User: How does this 75-residue minibinder sit on its target, a bacterial pteridine reductase?

Target: MTKVVLVTGGAKRIGKSICKKFHENEFSIVCHYNSSEDEAIKLKESLNSIRKDSVEVVQFDLNDINKYGSFCESVIEKFGRIDVLINNASSFYSTPILESRQDAWDDLINSNVKGPHEIIKNLKKNLKENLGVIINLSDAMIIRGMKDYSIYSIAKGGLETLTKSLAKELAPEIRVNAVAPGAILLPTDGSSNEEKLISTIPLGRIGNEEDISSAVFHLYKNEYITGQILRVDGGRSLN

Starting design: MSEEARAEIERLDSELAEAQAELLMLKIDGPLGDNPRPEDQNRERMAEVREEIRRLSARLAEVEREAAEEDAAEQ

Co-folded model of the target and the binder:
């Protein structure tokens, strides 16, 4: 029986690493993207060359608030089931308090918390039937306050609260957790100077995408974990 | 070193670390991510953060130099 994972924002970076992690563990992948079509198709072709018919892609803009239902129907149709939902799609940009705009409110809320809420609502029956798992991607540093990022912080804080609320509501059939990444190094940043950032990280290094995707997969596998926000940040948020 | 110099260095160190972290995040979720905002907006923010890193680094070096000169003068 082949299990299926939906990864929102699955075409790039952390999302791609999550797709690869689940794929190597025998999952079929529905890779959601918005504007990154070339990257999504490349990932689909690469992984399907390893295991035929194992990856499908679906385009969706989380700002299309009237279309979450049809999006979720199209996701389910790809492989006929959903066992795991990874809410990874995110918008991230500054909103200094004197410069915040209504469209930034809508976009940051829709991408980071409302979209996840509505996708869960529309997939709940399928996830429940399959004893499914939901993992939300948050941000390790929102608990310390992020200067110039108030709307993003509100959205991610709301997502963490939603995680706890739904963990109680959807138990025992569905587990709900979050991973909150810290600073993650791009593979091509070999000459970057982040000495001061690194000095704030107890484990003495910036994380990589595998540190995150491994944590996500662990939360999937451990059947006694629900309602938890796992900060994967090398200890940085403790400073 | 004086208590005031120590506090200033700690503040500058913290601000520099946060700017470095912001720059990494903008590279991941900004113009290179699946972000619906125009790419020019994030490019401008990244340029601002790089300039802030330059300013903070220069100020930190100045404060550290001044503190070292004060310690030497007390001998």
């Amino acid at each position: 029986m082949t299990k299926v994972v939906l990864v929102t924002g699955g075409a790039k970076r952390i999302g791609k690493s999550i797709c690869k992690k689940f794929h190597e563990n025998e999952f079929s992948i529905v890779c959601h993207y918005n504007s990154s079509e070339d990257e999504a198709i490349k990932l689909k072709e690469s992984l399907n060359s390893i295991r035929k018919d194992s990856v499908e892609v679906v385009q969706f803009d989380l700002n299309d608030i009237n279309k979450y239902g049809s999006f979720c129907e199209s996701v389910i149709e790809k492989f006929g089931r959903i066992d795991v939902l990874i809410n990874n799609a995110s918008s991230f940009y500054s909103t200094p308090i004197l410069e915040s705009r209504q469209d930034a409110w809508d976009d940051l809320i829709n991408s980071n918390v409302k979209g996840p809420h509505e996708i869960i609502k529309n997939l709940k029956k399928n996830l429940k039937e399959n004893l499914g798992v939901i993992i939300n991607l948050s941000d390790a540093m929102i608990i310390r306050g992020m200067k110039d990022y108030s709307i993003y912080s509100i959205a991610k804080g709301g997502l963490e609260t939603l995680t706890k609320s739904l963990a109680k509501e959807l138990a025992p059939e569905i587990r709900v957790n979050a991973v909150a990444p810290g600073a993650i190094l791009l593979p091509t940043d070999g000459s970057s100077n982040e000495e001061k950032l690194i000095s704030t990280i107890p484990l003495g290094r910036i994380g990589n995408e595998e540190d995150i995707s491994s944590a996500v997969f662990h939360l999937y596998k451990n059947e006694y974990i629900t309602g938890q926000i796992l900060r994967v940040d090398g200890g940085r948020s403790l400073n | 070193m004086s208590e005031e110099a120590r506090a200033e260095i700690e503040r500058l160190d913290s601000e520099l670390a946060e700017a470095q972290a912001e720059l990494l995040m903008l590279k991941i979720d900004g113009p290179l991510g699946d972000n619906p905002r125009p790419e020019d907006q994030n490019r401008e923010r990244m340029a601002e953060v790089r300039e802030e890193i330059r300013r903070l680094s220069a100020r930190l070096a100045e404060v550290e130099r001044e503190a070292a000169e004060e310690d030497a003068a007390e001998q």

Advisor: Its first helix runs from target Lys196 and Leu197 to Phe92. The following loop meets target Asn34 through Ser36, and the second helix reaches target Ser94 and Asp148. All structures and outcomes here are computed predictions of the interface, not measurements. Each trial alters the best design so far, called the parent sequence.

User: What does L32D/R37F/R45F do?

Advisor: In the loop, Leu32 has no stable partner and Arg37 rests on target Tyr93, while second-helix Arg45 forms a salt bridge with target Asp148. The trial is expected to reduce affinity. No reliable pose emerges, so losing that bridge is only a possible cause.

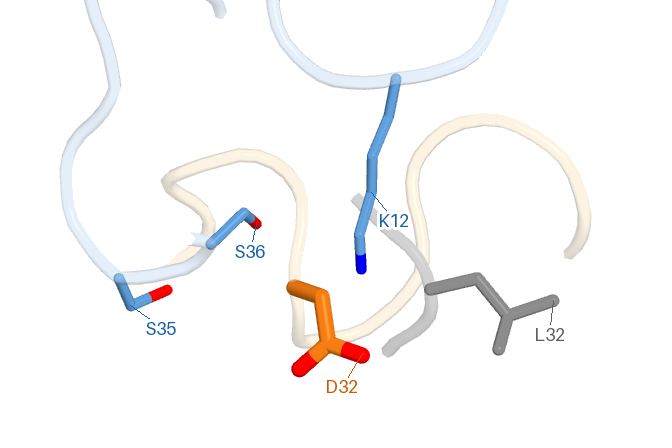
L32D overlaid on the parent pose, with the old side chain gray, the new one orange, and target Lys12, Ser35 and Ser36 blue. Each close-up shows one of several predicted models, with close polar atoms joined by dashes; the discussion ignores those that don't recur across predictions.

User: And A21Q/D29Y/L32G?

Advisor: On the first helix, Ala21 touches target Leu197 and Asp29 touches target Phe92; Leu32 is unengaged. This combination is computed to be favorable and becomes the parent sequence. Gln21 additionally reaches target Met141 and Ala183 and hydrogen-bonds to Arg236. Tyr29 lies against target Ser90 and Phe92, and Gly32's backbone bonds to target Lys12. Any of these added contacts could contribute.

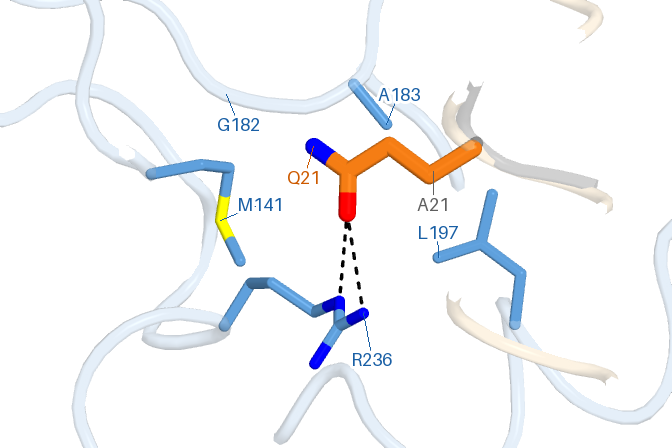
A21Q among target Met141, Ala183, Leu197 and Arg236.

User: What about E18D/G33S?

Advisor: First-helix Glu18 pairs with target Arg144 and Arg236, and the backbone of loop Gly33 bonds to target Ser35. The variant is more likely to bind, by the model, and is carried forward. Those interactions persist, while binder Ala17 gains target Thr200 and nearby loop bonds rearrange. The shorter acid or less flexible loop may seat the binder better, though the contacts don't settle it.

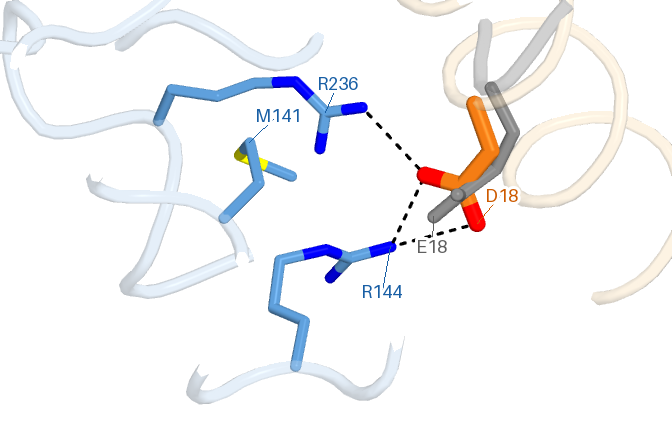
E18D beside target Met141, Arg144 and Arg236.

User: How does S14A/Y29F fare?

Advisor: First-helix Ser14 grazes target Arg144, and Tyr29 covers target Ser90 through Phe92. Predicted affinity is essentially unchanged, so the parent sequence stays. Ala14 has no lasting contact and Phe29 keeps the same partners, suggesting that the tyrosine hydroxyl is dispensable.

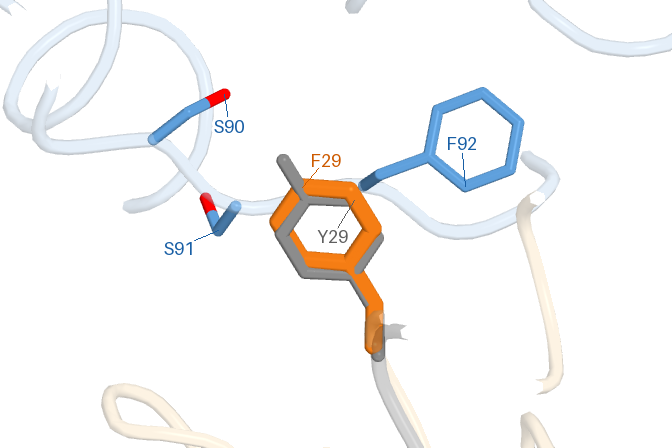
Y29F against target Ser90, Ser91 and Phe92.

User: What happens with E22R/S57Y?

Advisor: First-helix Glu22 hydrogen-bonds to target Tyr149; second-helix Ser57 has no regular partner. The pair is computed to be unfavorable. Arg22 still touches that tyrosine but loses the bond, and binder Arg45 loses packing. These losses may outweigh Tyr57's new contacts with target Glu195 and Lys196.

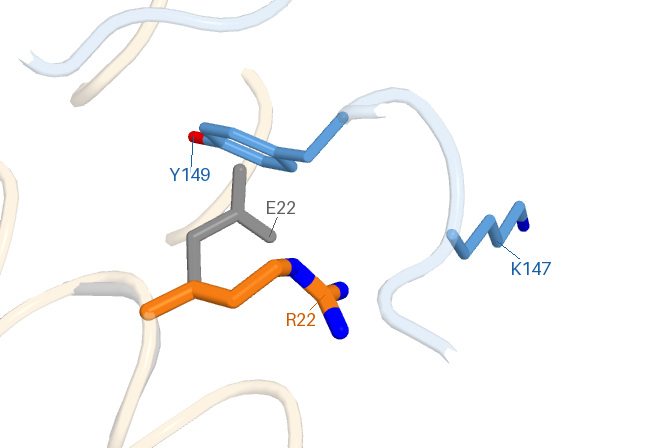
E22R near target Lys147 and Tyr149.

User: And D13N/M25R/Y29F?

Advisor: Along the first helix, Asp13 pairs with target Lys196, while Met25 and Tyr29 both touch target Phe92. By the model, binding is about equally likely, and the changes are not kept. Arg25 gains a salt bridge to target Asp139, while Asn13 trades its bridge for a hydrogen bond. Gain and loss may cancel.

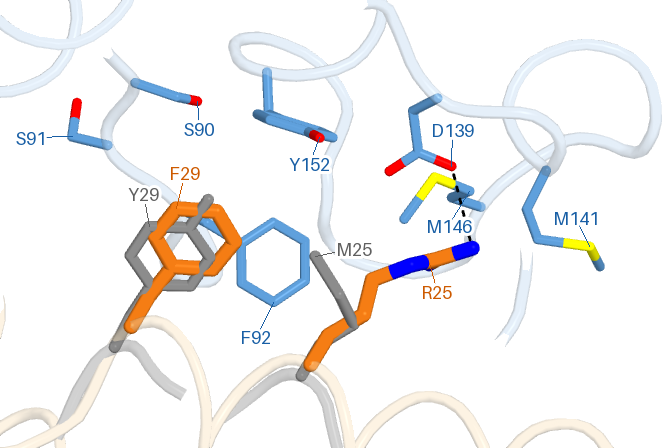
M25R and Y29F with target Ser90, Phe92, Asp139 and Met141.

User: What does Q20D/K27F do?

Advisor: First-helix Gln20 hydrogen-bonds to the target backbone at Asn193, Lys196 and Leu197, and Lys27 pairs with target Asp189. These changes are expected to reduce affinity. Asp20 merely touches target Leu197, probably being too short for those bonds and lacking the amide's donor. Phe27 meets target Thr188 but gives up the salt bridge.

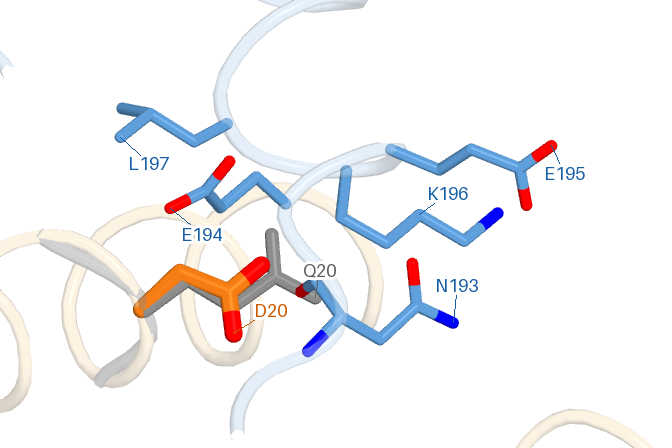
Q20D beside target Asn193 through Leu197.

User: How about A17M/R37D?

Advisor: First-helix Ala17 sits against target Lys196 and Thr200, and Arg37 against target Tyr93. The model makes this variant far less likely to bind. Met17 adds target Leu197, Asp37 disengages, and the binder shifts, costing Gln20 a bond to the target backbone. Extra bulk at position 17 may displace the helix.

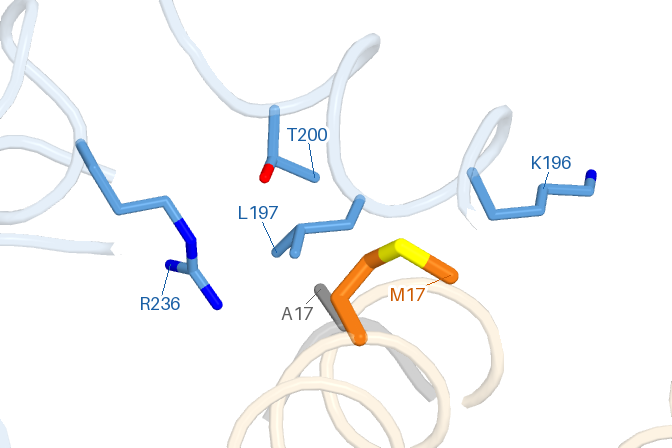
A17M among target Lys196, Leu197, Thr200 and Arg236.

User: And D18L/L24P?

Advisor: Asp18 bridges target Arg144 and Arg236, while Leu24 brushes a patch including target Ala183 and Ile206. The result is computed to be strongly unfavorable, with no dependable pose. Leucine cannot pair with arginines, and proline probably disrupts the first helix.

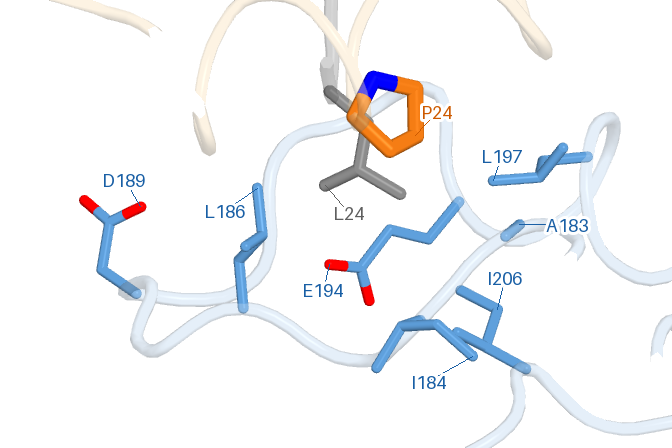
L24P with target Ala183, Ile184, Glu194 and Ile206.

User: What about L24N/L26V?

Advisor: Leu24 lightly touches that same patch, and nearby Leu26 leans on target Phe92. The trial is expected to reduce affinity. Asn24 bonds to the backbone of target Ile184, but Val26 only skims target Phe92 and Tyr149. The new bond may not repay the lost hydrophobic packing, and both replacements suit helices less than leucine.

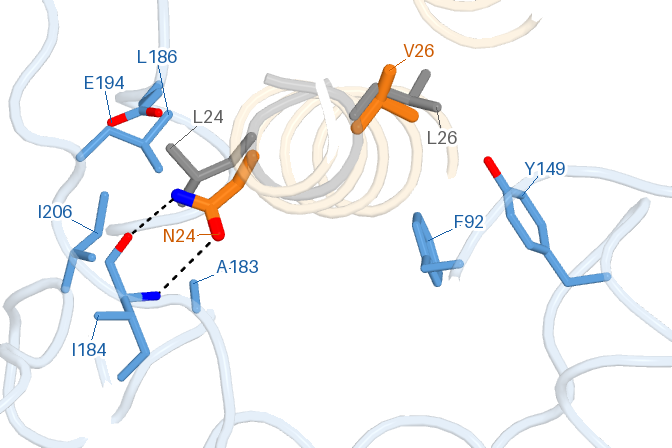
L24N and L26V with target Phe92, Tyr149, Ala183 and Ile184.

User: How does A17L/D18I fare?

Advisor: Ala17 adjoins target Lys196 and Thr200, and Asp18 holds the target's arginine pair. Binding is much less likely, by the model, and the binder cannot be placed reliably. Crowding and lost charge pairing are both plausible causes.

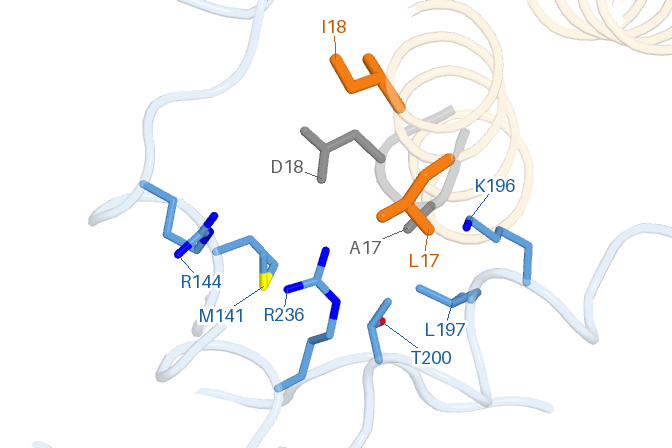
A17L and D18I with target Arg144, Lys196, Thr200 and Arg236.

User: And A17T/D34N?

Advisor: Besides Ala17 at target Lys196 and Thr200, this alters loop Asp34, which hydrogen-bonds along target Asn34 through Ser36. It is expected to reduce affinity sharply. Thr17 moves to target Leu197, binder Asn34 makes only glancing contacts, and Asp18 loses its bridges. A carboxylate probably suits that stretch's backbone NH groups better than a neutral amide, though either change could unsettle the binder.

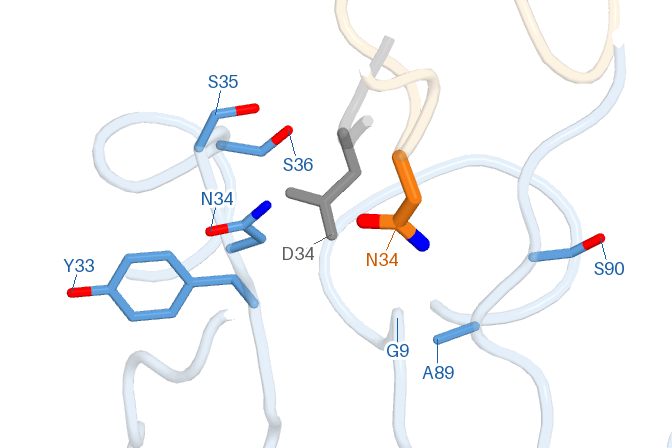
D34N near target Tyr33, Asn34, Ser35 and Ser36.

User: What happens with A17W/P36Q/I53Y?

Advisor: Ala17 faces target Lys196 and Thr200, loop Pro36 grazes target Ser35, and second-helix Ile53 has no consistent partner. The set is computed to be highly unfavorable and gives no trustworthy pose. Tryptophan may be too large here, and removing proline may loosen the loop.

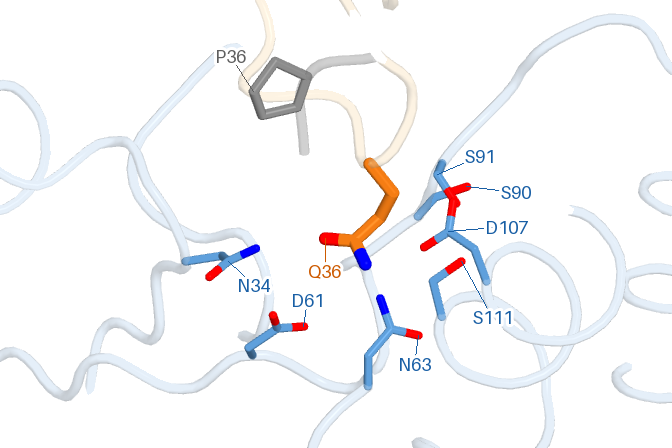
P36Q overlaid on the parent pose, near target Asn34, Ser90 and Ser91.

User: What about D13S/A17L?

Advisor: Both original residues touch target Lys196, Asp13 through a salt bridge. This variant is less likely to bind, by the model. Ser13 loses the bridge, Leu17 meets target Ile201 and Arg236 instead, and Gln20 loses bonds to the target backbone. Every replacement of Ala17 so far fits a tight space there, although none comes alone.

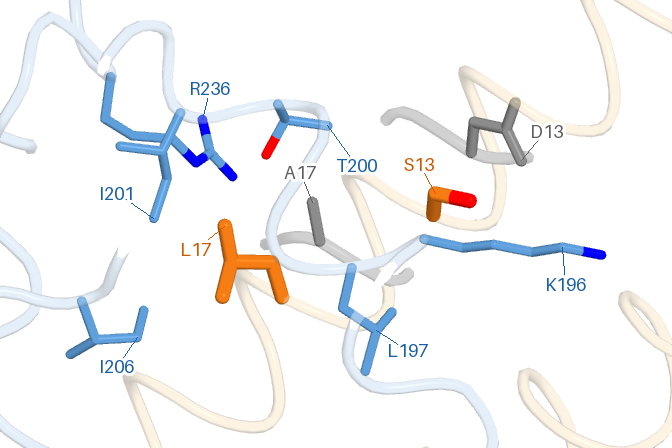
D13S and A17L with target Lys196, Thr200, Ile201 and Arg236.

User: And Q20E/D34T?

Advisor: Both bond to target backbone, Gln20 around Lys196 and Asp34 around Ser35. Together the changes are computed to be unfavorable. Glu20 keeps most of its contacts, whereas Thr34 loses the hydrogen-bond network, making the loop the likelier cause.

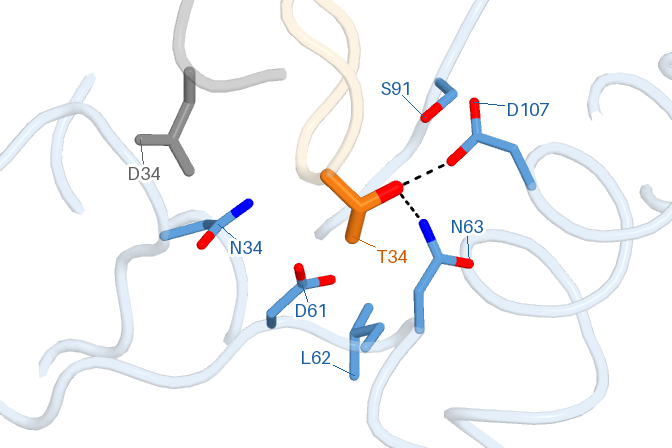
D34T with the old binder overlaid on the new pose, near target Asn34 and Ser91.

User: What does E22W/Y29R do?

Advisor: Glu22 bonds to target Tyr149, and Tyr29 lies along target Ser90 through Phe92. Replacing them is expected to reduce affinity. Trp22 spreads over target Phe92, Met141, Met146 and Tyr149 but loses the bond, while Arg29 approaches target Lys156. Repulsion between those positive charges may help outweigh the added packing.

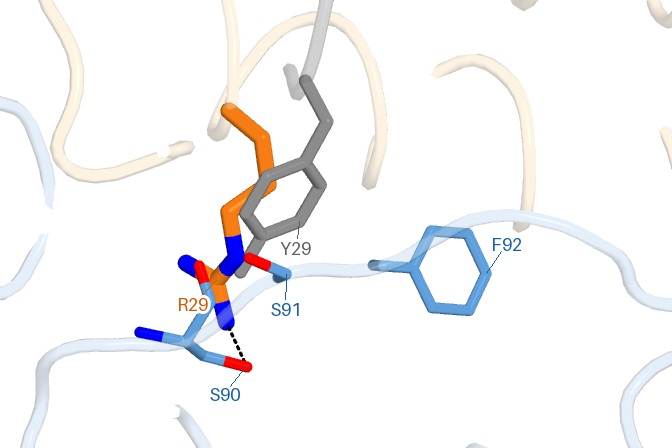
Y29R beside target Ser90, Ser91 and Phe92.

User: How about M25H/P31V?

Advisor: Met25 rests on target Phe92, and loop Pro31 has no stable partner. This trial is expected to enhance affinity greatly and becomes the parent sequence. His25 keeps target Phe92, adds Met141 and hydrogen-bonds to Asp139. The backbones of binder Lys27, Ile28 and Val31 now bond to target Arg13, although Lys27's salt bridge and Gln21's hydrogen bond disappear. Histidine may suit this partly polar, partly hydrophobic site, and removing proline may let the loop resettle; their contributions cannot be separated.

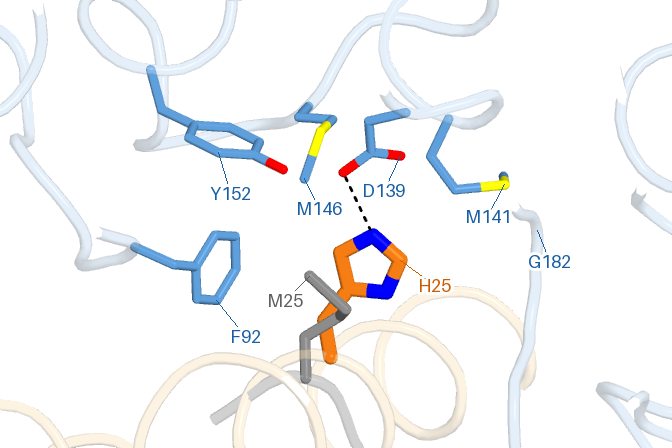
M25H among target Phe92, Asp139 and Met141.

User: Which design is best overall?

Advisor: The one carrying E18D/A21Q/M25H/D29Y/P31V/L32G/G33S has a confidently predicted interface and is far more likely to bind than the start, by the model.

Final design: MSEEARAEIERLDSELADAQQELLHLKIYGVGSDNPRPEDQNRERMAEVREEIRRLSARLAEVEREAAEEDAAEQ

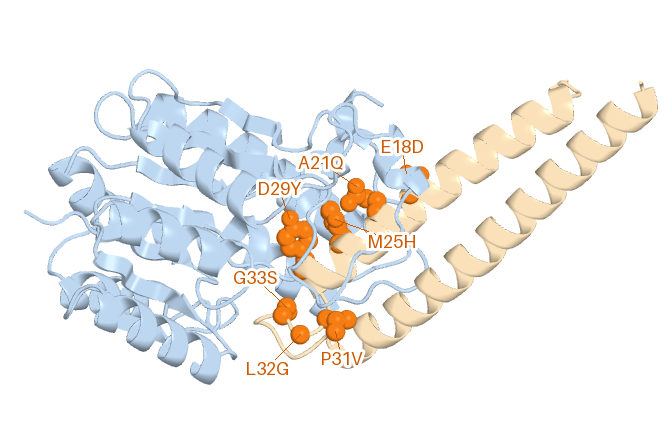
The final complex, with the target pale blue, the binder pale orange and side chains differing from the start as orange spheres.

User: What does this target want from a binder?

Advisor: Since the changes come in groups, individual preferences are inferences. On the binder's first helix, the predictions favor a small residue at 17, aspartate at 18 for target Arg144 and Arg236, and glutamine at 20 for the target backbone. Acids at 13 and 22 complement target Lys196 and Tyr149. Around target Met141 and Phe92, they favor binder Gln21, His25, Leu26 and an aromatic ring at 29.

Beyond that helix, they favor a loop backbone able to meet target Lys12 and Arg13, with binder Asp34 holding target Asn34 through Ser36 and binder Arg45 facing target Asp148. They disfavor bulk at binder position 17, hydrophobic residues at 18, a short acid at 20, proline within the first helix, positive charge at 29 and losing the carboxylate at 34.